# Two helices against a fatty acid-binding-like protein: a mutation-by-mutation walk

The target is fatty acid-binding-like protein 3 from Trichinellida, and the binder is a 63-residue miniprotein built around two helices.

Target sequence: MERFLGKYHGVGTENMDEYFKARGMVWPLRKMILSMMDPKNAKREFSEMGDGNFIYKDIGSTRTPVNWSFRLGETFTSTSYDGKQHKILFEFDPSGLKLLEKHEIVDEPESQQIYEHYLDNGQLIWVLKIKDTSAKWFYVREQ

Starting binder: EEEEEEDEELVALQYKIIAAIKAIIRERKARNGGKLTEEDKQYVFNKAMDDIYFLFDLRRRRQ

Structure prediction before any mutation:
Amino acid sequence: MERFLGKYHGVGTENMDEYFKARGMVWPLRKMILSMMDPKNAKREFSEMGDGNFIYKDIGSTRTPVNWSFRLGETFTSTSYDGKQHKILFEFDPSGLKLLEKHEIVDEPESQQIYEHYLDNGQLIWVLKIKDTSAKWFYVREQ
Amino acid sequence: EEEEEEDEELVALQYKIIAAIKAIIRERKARNGGKLTEEDKQYVFNKAMDDIYFLFDLRRRRQ
């Protein structure tokens, strides 16, 4: 977790038009949203409370700003990006390089979603997936 | 699968969202002398994402 701790702001995205299209968004809506999107308005934070407890914040990249307290490997329930209650789990992948963010909507066991966080050349990368399409948000660390 | 059977309805709802967002843009421009501020752009983005997540949540639930 130590590598991920810090405050970040967005600097770019990759493949968001195809991601929105794969989610079923019509072209005029995709164009409108992409024209209003400014990655610099997205703020993301990982911090620690101590004793293995962490805080994750996300503002400006999704529908609902989030502020979650979590422990690695322990499922918790909170309001997620879509404004619904999710069971959420943060854990590292087998390599230890990717922080996985696993979601299941409460009472919907087939609703599993996995987001990925990793570091590349000093940037934080957030990966969003739907079917065979993936998109990325790129963040730089703030001081 | 079953979500494909609702595509026409979800498409129609998206056009209603587009119309609503255009009205918001028009109103915000009227406040600011024909321009959108950065705060206005963020507001429009957040509103659009709220509506979109709601639509796609309905589609994804499969019920």

The site centers on the target's helical stretch from F20 to N41. Its nonpolar side chains, including P28, L29, M32, I33 and M36, offer a greasy surface, while the loop at G24, M25 and V26 exposes backbone that can accept or donate hydrogen bonds. Around the edge lie charged residues: R23, R63, K84 and E108. The binder's first helix runs along the loop and P28 to M32; its second covers I33 to M37 and reaches the charged rim. Structures and binding effects here are all computed, and only experiments could confirm them.

Each design below is compared with the working design, meaning the best one so far.

1. The first mutation was D57A. Carrying it, the binder was predicted to bind about as well as the working design, which stayed unchanged. D57, on the second helix, had formed a salt bridge with the target's K84. Alanine has no charge and only grazed that lysine, and the binder's R61 also lost its salt bridge with E108. Perhaps these exposed charge pairs contribute little to the predicted affinity.

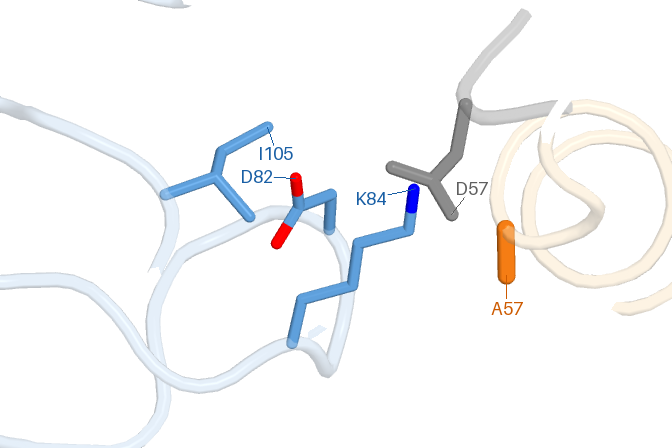
D57A, with the old side chain in gray, the new one in orange and the target's D82, K84 and I105 in blue. Here and below, any dashes link polar atoms that lie close in one sampled model; the text follows the consensus of the predictions, so the two can differ.

2. Next came F45G. Predicted binding of the target deteriorated, so F45 was kept. This phenylalanine sits mid-way along the second helix, where it had packed against the target's I33, M36 and M37. The model could not place the glycine variant reliably here. A likely reason is that glycine has no side chain to cover those nonpolar residues.

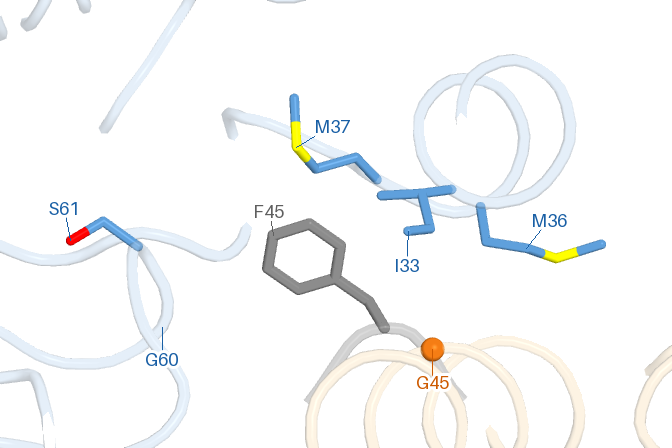
F45G beside the target's I33, M36, M37, G60 and S61.

3. D57Y returned to the second helix's charged end. The mutation was predicted to make the binder bind the target no differently, and the working design stood. Tyrosine gave up the salt bridge with K84 but still lay against that lysine. Contact from the larger aromatic ring may have made up for the lost charge pairing.

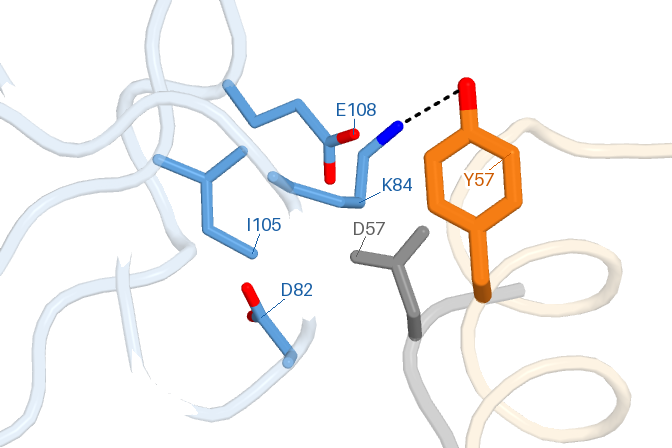
D57Y beside the target's D82, K84, I105 and E108.

4. Three mutations arrived together: Q14F, I18V and F45L. Against the working design, this variant lost heavily on predicted affinity and was dropped. On the first helix, Q14 had hydrogen-bonded to the backbone of the target's G24 and V26, and I18 had packed on P28, L29 and M32; F45 had covered I33, M36 and M37. None of the three replacements could be placed with confidence. Phenylalanine cannot make glutamine's side-chain hydrogen bonds, which may have hurt, but the trio does not show which change was to blame.

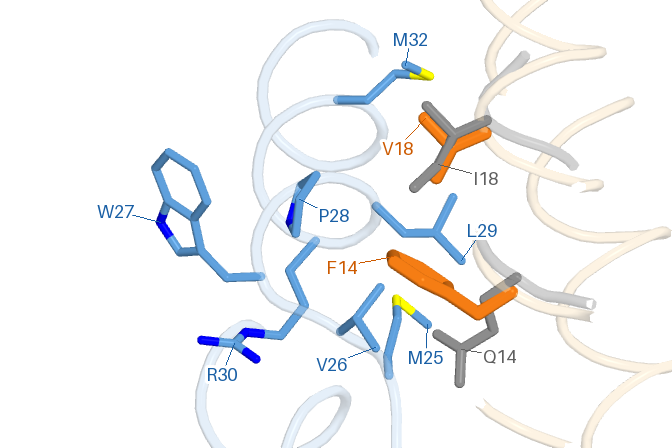
Q14F and I18V, laid onto the earlier design's pose, beside the target's M25, V26, W27, P28, L29, R30 and M32.

5. Q42L was tested on the second helix. The variant was predicted to bind the target no differently from the working design, which was retained. Q42 had only brushed the target's N41 and G60, and leucine held no lasting contact at all. With so little touching before or after, a small effect is unsurprising.

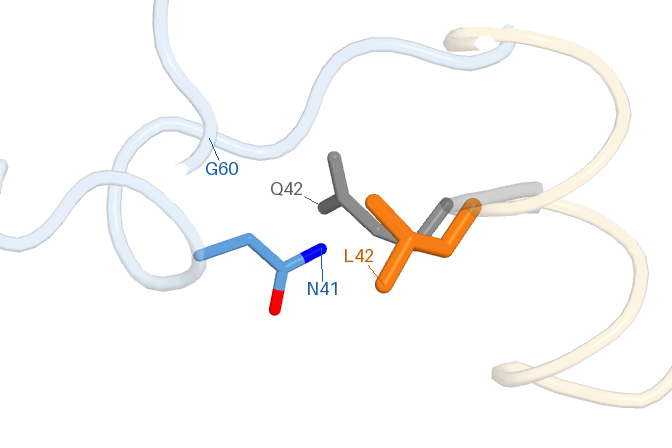
Q42L beside the target's N41 and G60.

6. With Y53M, the binder was again predicted to bind like the working design, and Y53 stayed. This second-helix tyrosine had packed on the target's R63 and D82, and methionine covered the same two residues. That shared coverage probably explains the tie, even though R61 lost its salt bridge with E108.

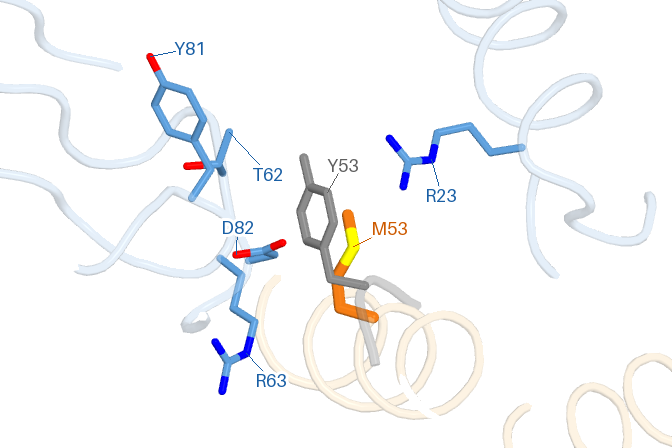
Y53M beside the target's R23, T62, R63, Y81 and D82.

7. Q14Y put an aromatic residue on the first helix. Predicted binding worsened, and the mutation was not carried forward. The glutamine's hydrogen bonds to the backbone of G24 and V26, along with its packing on M25, V26 and L29, gave way to a placement the model did not trust. Tyrosine's bulk may suit this spot poorly, though an uncertain pose makes that tentative.

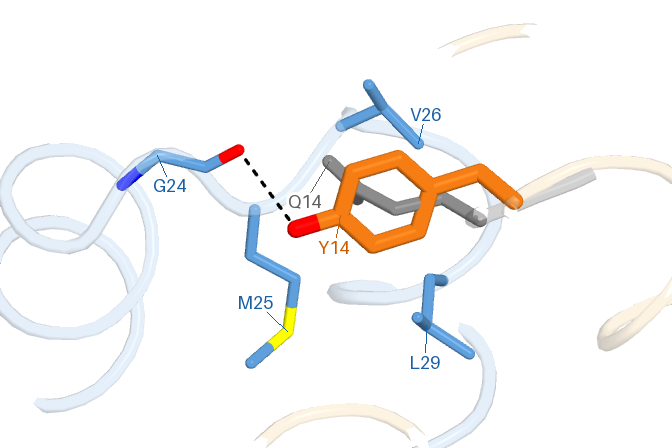
Q14Y beside the target's G24, M25, V26 and L29.

8. Q42N shortened a side chain on the second helix while keeping its amide. The prediction was that it would make the binder bind the target no differently, so the working design remained. Asparagine still skimmed N41 but no longer reached G60. The position again looks peripheral to the interface.

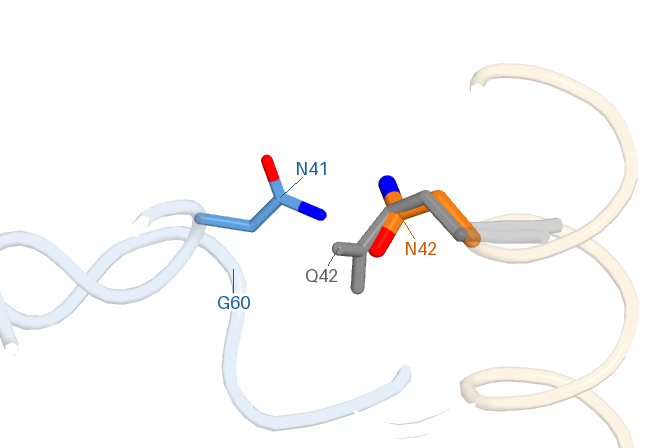
Q42N beside the target's N41 and G60.

9. F45L was then tried alone. Against the working design, it won by a wide margin on predicted affinity and became the new working design. Leucine still packed on the target's I33 and M37, but contact with M36 was lost here, as it was from the binder's L36 and K41. Leucine is smaller yet still nonpolar, so it may fit this greasy patch more comfortably. The result also suggests that F45L by itself was not what sank the earlier triple mutant.

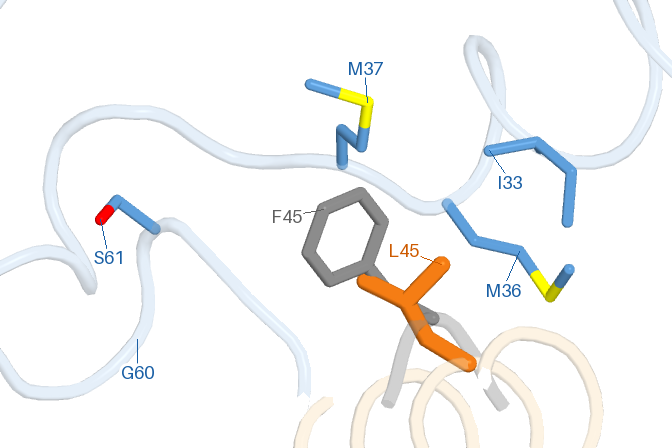
F45L beside the target's I33, M36, M37, G60 and S61.

10. Q14N was made on top of F45L. The variant was predicted to bind the target better than the working design, and it was carried forward. Asparagine kept the hydrogen bonds to the backbone of G24 and V26 and the packing on M25 and V26. It gave up L29, which the binder's I17 now covered. Keeping a polar amide in a shorter side chain may suit the loop, though the contacts alone do not fully explain the gain.

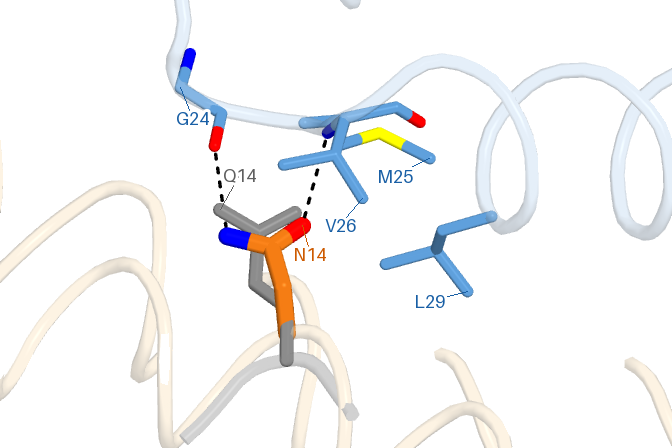
Q14N beside the target's G24, M25, V26 and L29.

11. A19G changed a first-helix residue that does not touch the target. Carrying it, the binder was predicted to bind like the working design, which was left as it was. Glycine made no contact either. R61 regained its salt bridge with E108, with no predicted benefit to show for it.

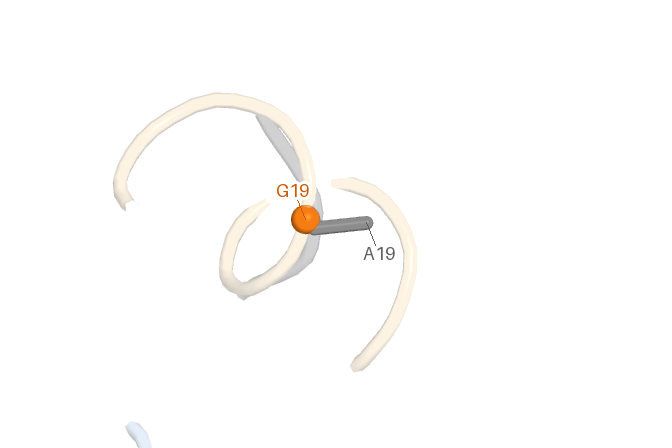
A19G, with no target residue close enough to be drawn.

12. I18V, L45M and F56D came as a set. Predicted binding of the target deteriorated sharply, and all three were discarded. V18 kept P28 and L29 but lost M32, while M45 held the same three target residues as leucine. At the second helix's far end, F56 had packed on F20, R23 and M25; aspartate offered only a salt bridge with R23. Trading a broad nonpolar contact for a charge is a plausible cause, but the set does not isolate it.

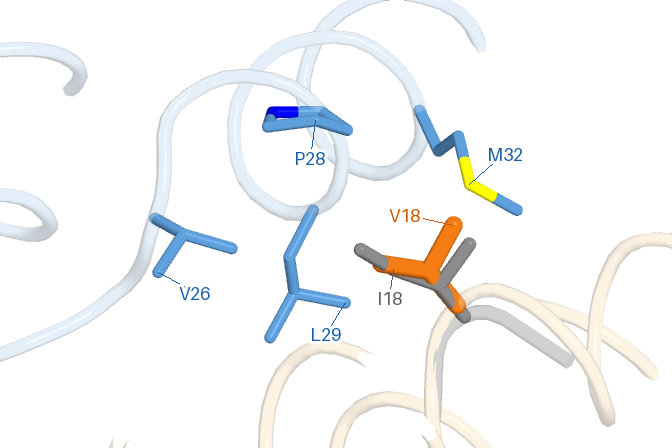
I18V beside the target's V26, P28, L29 and M32.

13. Another trio followed: N14V, Q42T and F56D. It was predicted to make the binder bind the target far worse, so the working design stood. None of the new side chains could be placed reliably. Valine cannot form the side-chain hydrogen bonds that N14 made to G24 and V26, and aspartate is a poor replacement for F56's nonpolar surface. Either could have contributed, and the data cannot divide the blame.

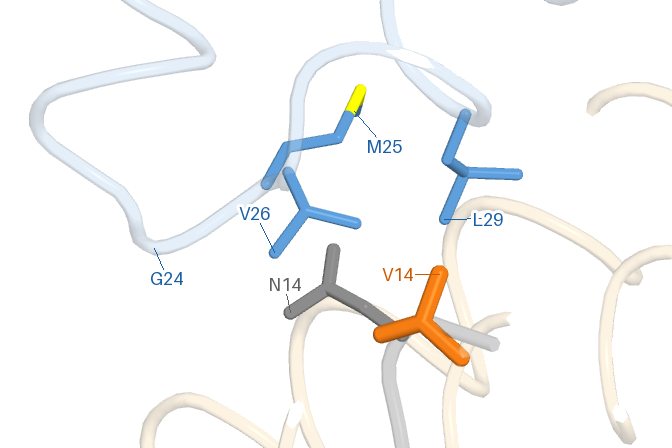
N14V beside the target's G24, M25, V26 and L29.

14. F56M tested that second-helix position alone. Against the working design, the variant tied on predicted affinity, and F56 was kept. Methionine still packed on F20 and R23, though it let go of M25. Both side chains are large and nonpolar, which probably explains why the exchange was tolerated.

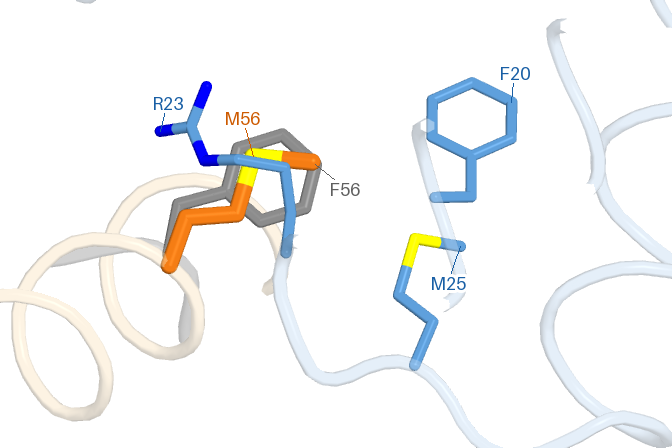
F56M beside the target's F20, R23 and M25.

15. N14Y brought tyrosine back to the first helix. The variant was predicted to bind the target worse than the working design, and N14 stayed. This time the pose was clear: tyrosine packed on G24, M25, V26 and L29, more residues than asparagine had touched, but the hydrogen bonds to the loop's backbone were gone. The extra packing apparently did not make up for them.

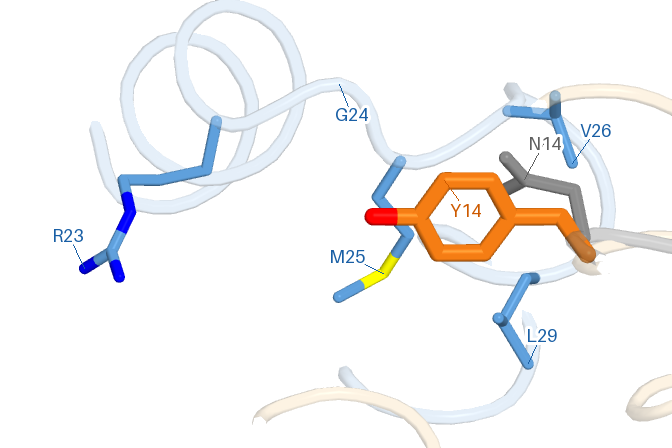
N14Y beside the target's R23, G24, M25, V26 and L29.

16. E6L, A20K and L36F were introduced together. Carrying them, the binder was predicted to bind better than the working design, and all three were kept. In the loop before the first helix, L6 now packed on G24, where glutamate had touched nothing. In the loop between the helices, F36 packed on M36, a residue L36 had not been reaching. K20, on the first helix, made no contact. The two new nonpolar contacts may account for the gain, but no variant separates the three mutations.

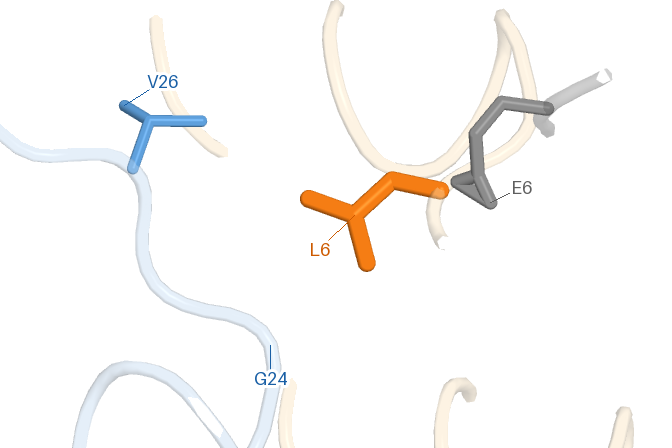
E6L, with the old binder laid onto the new pose, beside the target's G24 and V26.

17. R62K swapped one positive side chain for another near the end of the second helix. Predicted binding remained comparable, and R62 was kept. Neither residue had a lasting contact with the target, and the charge was unchanged, so little difference would be expected.

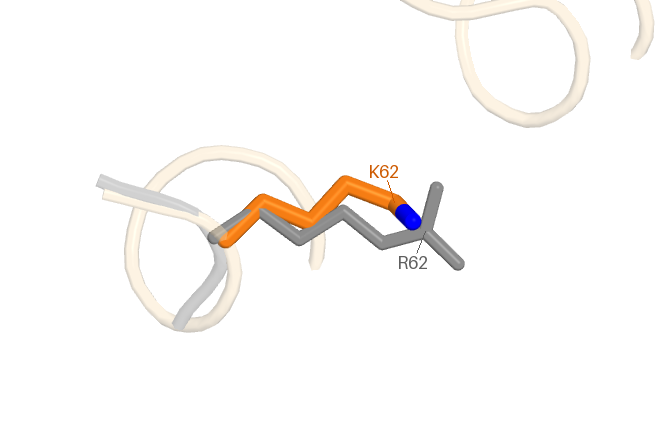
R62K, with no target residue close enough to be drawn.

18. R61K made the same kind of exchange next door. It was predicted to make the binder bind the target no differently, and the working design held. Lysine preserved the salt bridge with E108 and, like arginine, sat near the similarly charged K84. Equal charge and equal contacts fit the tie.

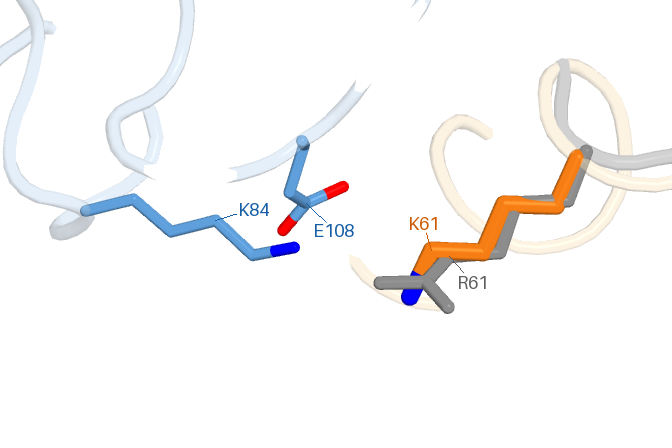
R61K beside the target's K84 and E108.

19. E4D shortened an acidic side chain in the leading loop. Against the working design, the variant tied on predicted affinity, and E4 remained. Neither acid touched the target. Q42 gained a hydrogen bond to the backbone of M36, but without any predicted advantage.

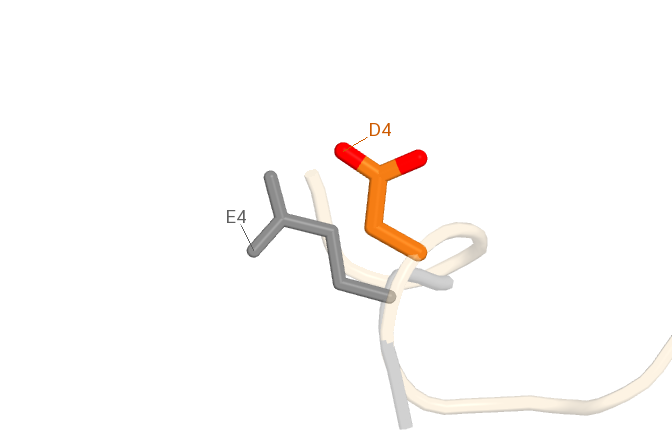
E4D, with no target residue close enough to be drawn.

The best design overall is therefore the one that carries F45L, Q14N, E6L, A20K and L36F. It is predicted to bind far better than the starting binder, and its modelled interface is confident.

Final binder: EEEEELDEELVALNYKIIAKIKAIIRERKARNGGKFTEEDKQYVLNKAMDDIYFLFDLRRRRQ

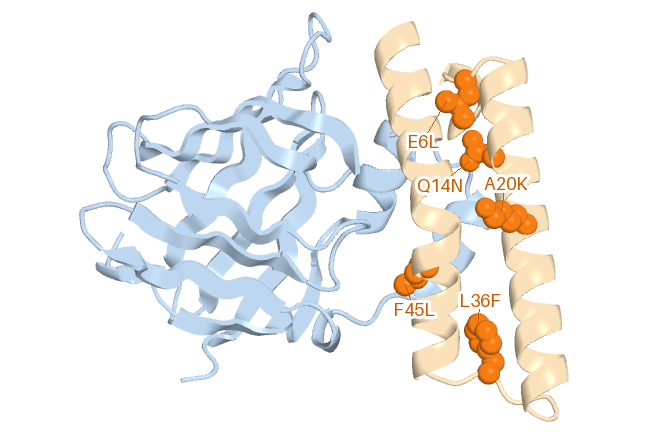
The whole final complex, with the target in pale blue, the binder in pale orange and the side chains that differ from the start as orange spheres.

**What this target wants from a binder**

The predictions favor a nonpolar second helix over the target's I33, M36 and M37. Position 45 matters most clearly: leucine did far better than phenylalanine, and glycine did worse. Methionine there was tried only within a failing set, so it remains unjudged.

Position 14 calls for a compact polar side chain that can hydrogen-bond to the backbone of G24 and V26. Asparagine was preferred to glutamine, and tyrosine lost ground against both. Phenylalanine and valine appeared only in sets that failed, so the case against them is weaker.

At position 56, a large nonpolar residue looks right, since phenylalanine and methionine tied. Aspartate is best avoided, although it was never tested alone. I18 covers P28, L29 and M32 and seems worth keeping, with the same caution about valine. Nonpolar residues at 6 and 36 are promising, but their gain was shared with A20K.

The charged rim appears more forgiving. Losing the D57 salt bridge with K84 had little predicted cost, and swapping R61 for lysine changed nothing. Positions 4, 19, 42, 53 and 62 also tolerated the single mutations tried. The predictions therefore favor settling the nonpolar center and the loop's hydrogen bonds before adjusting the edge.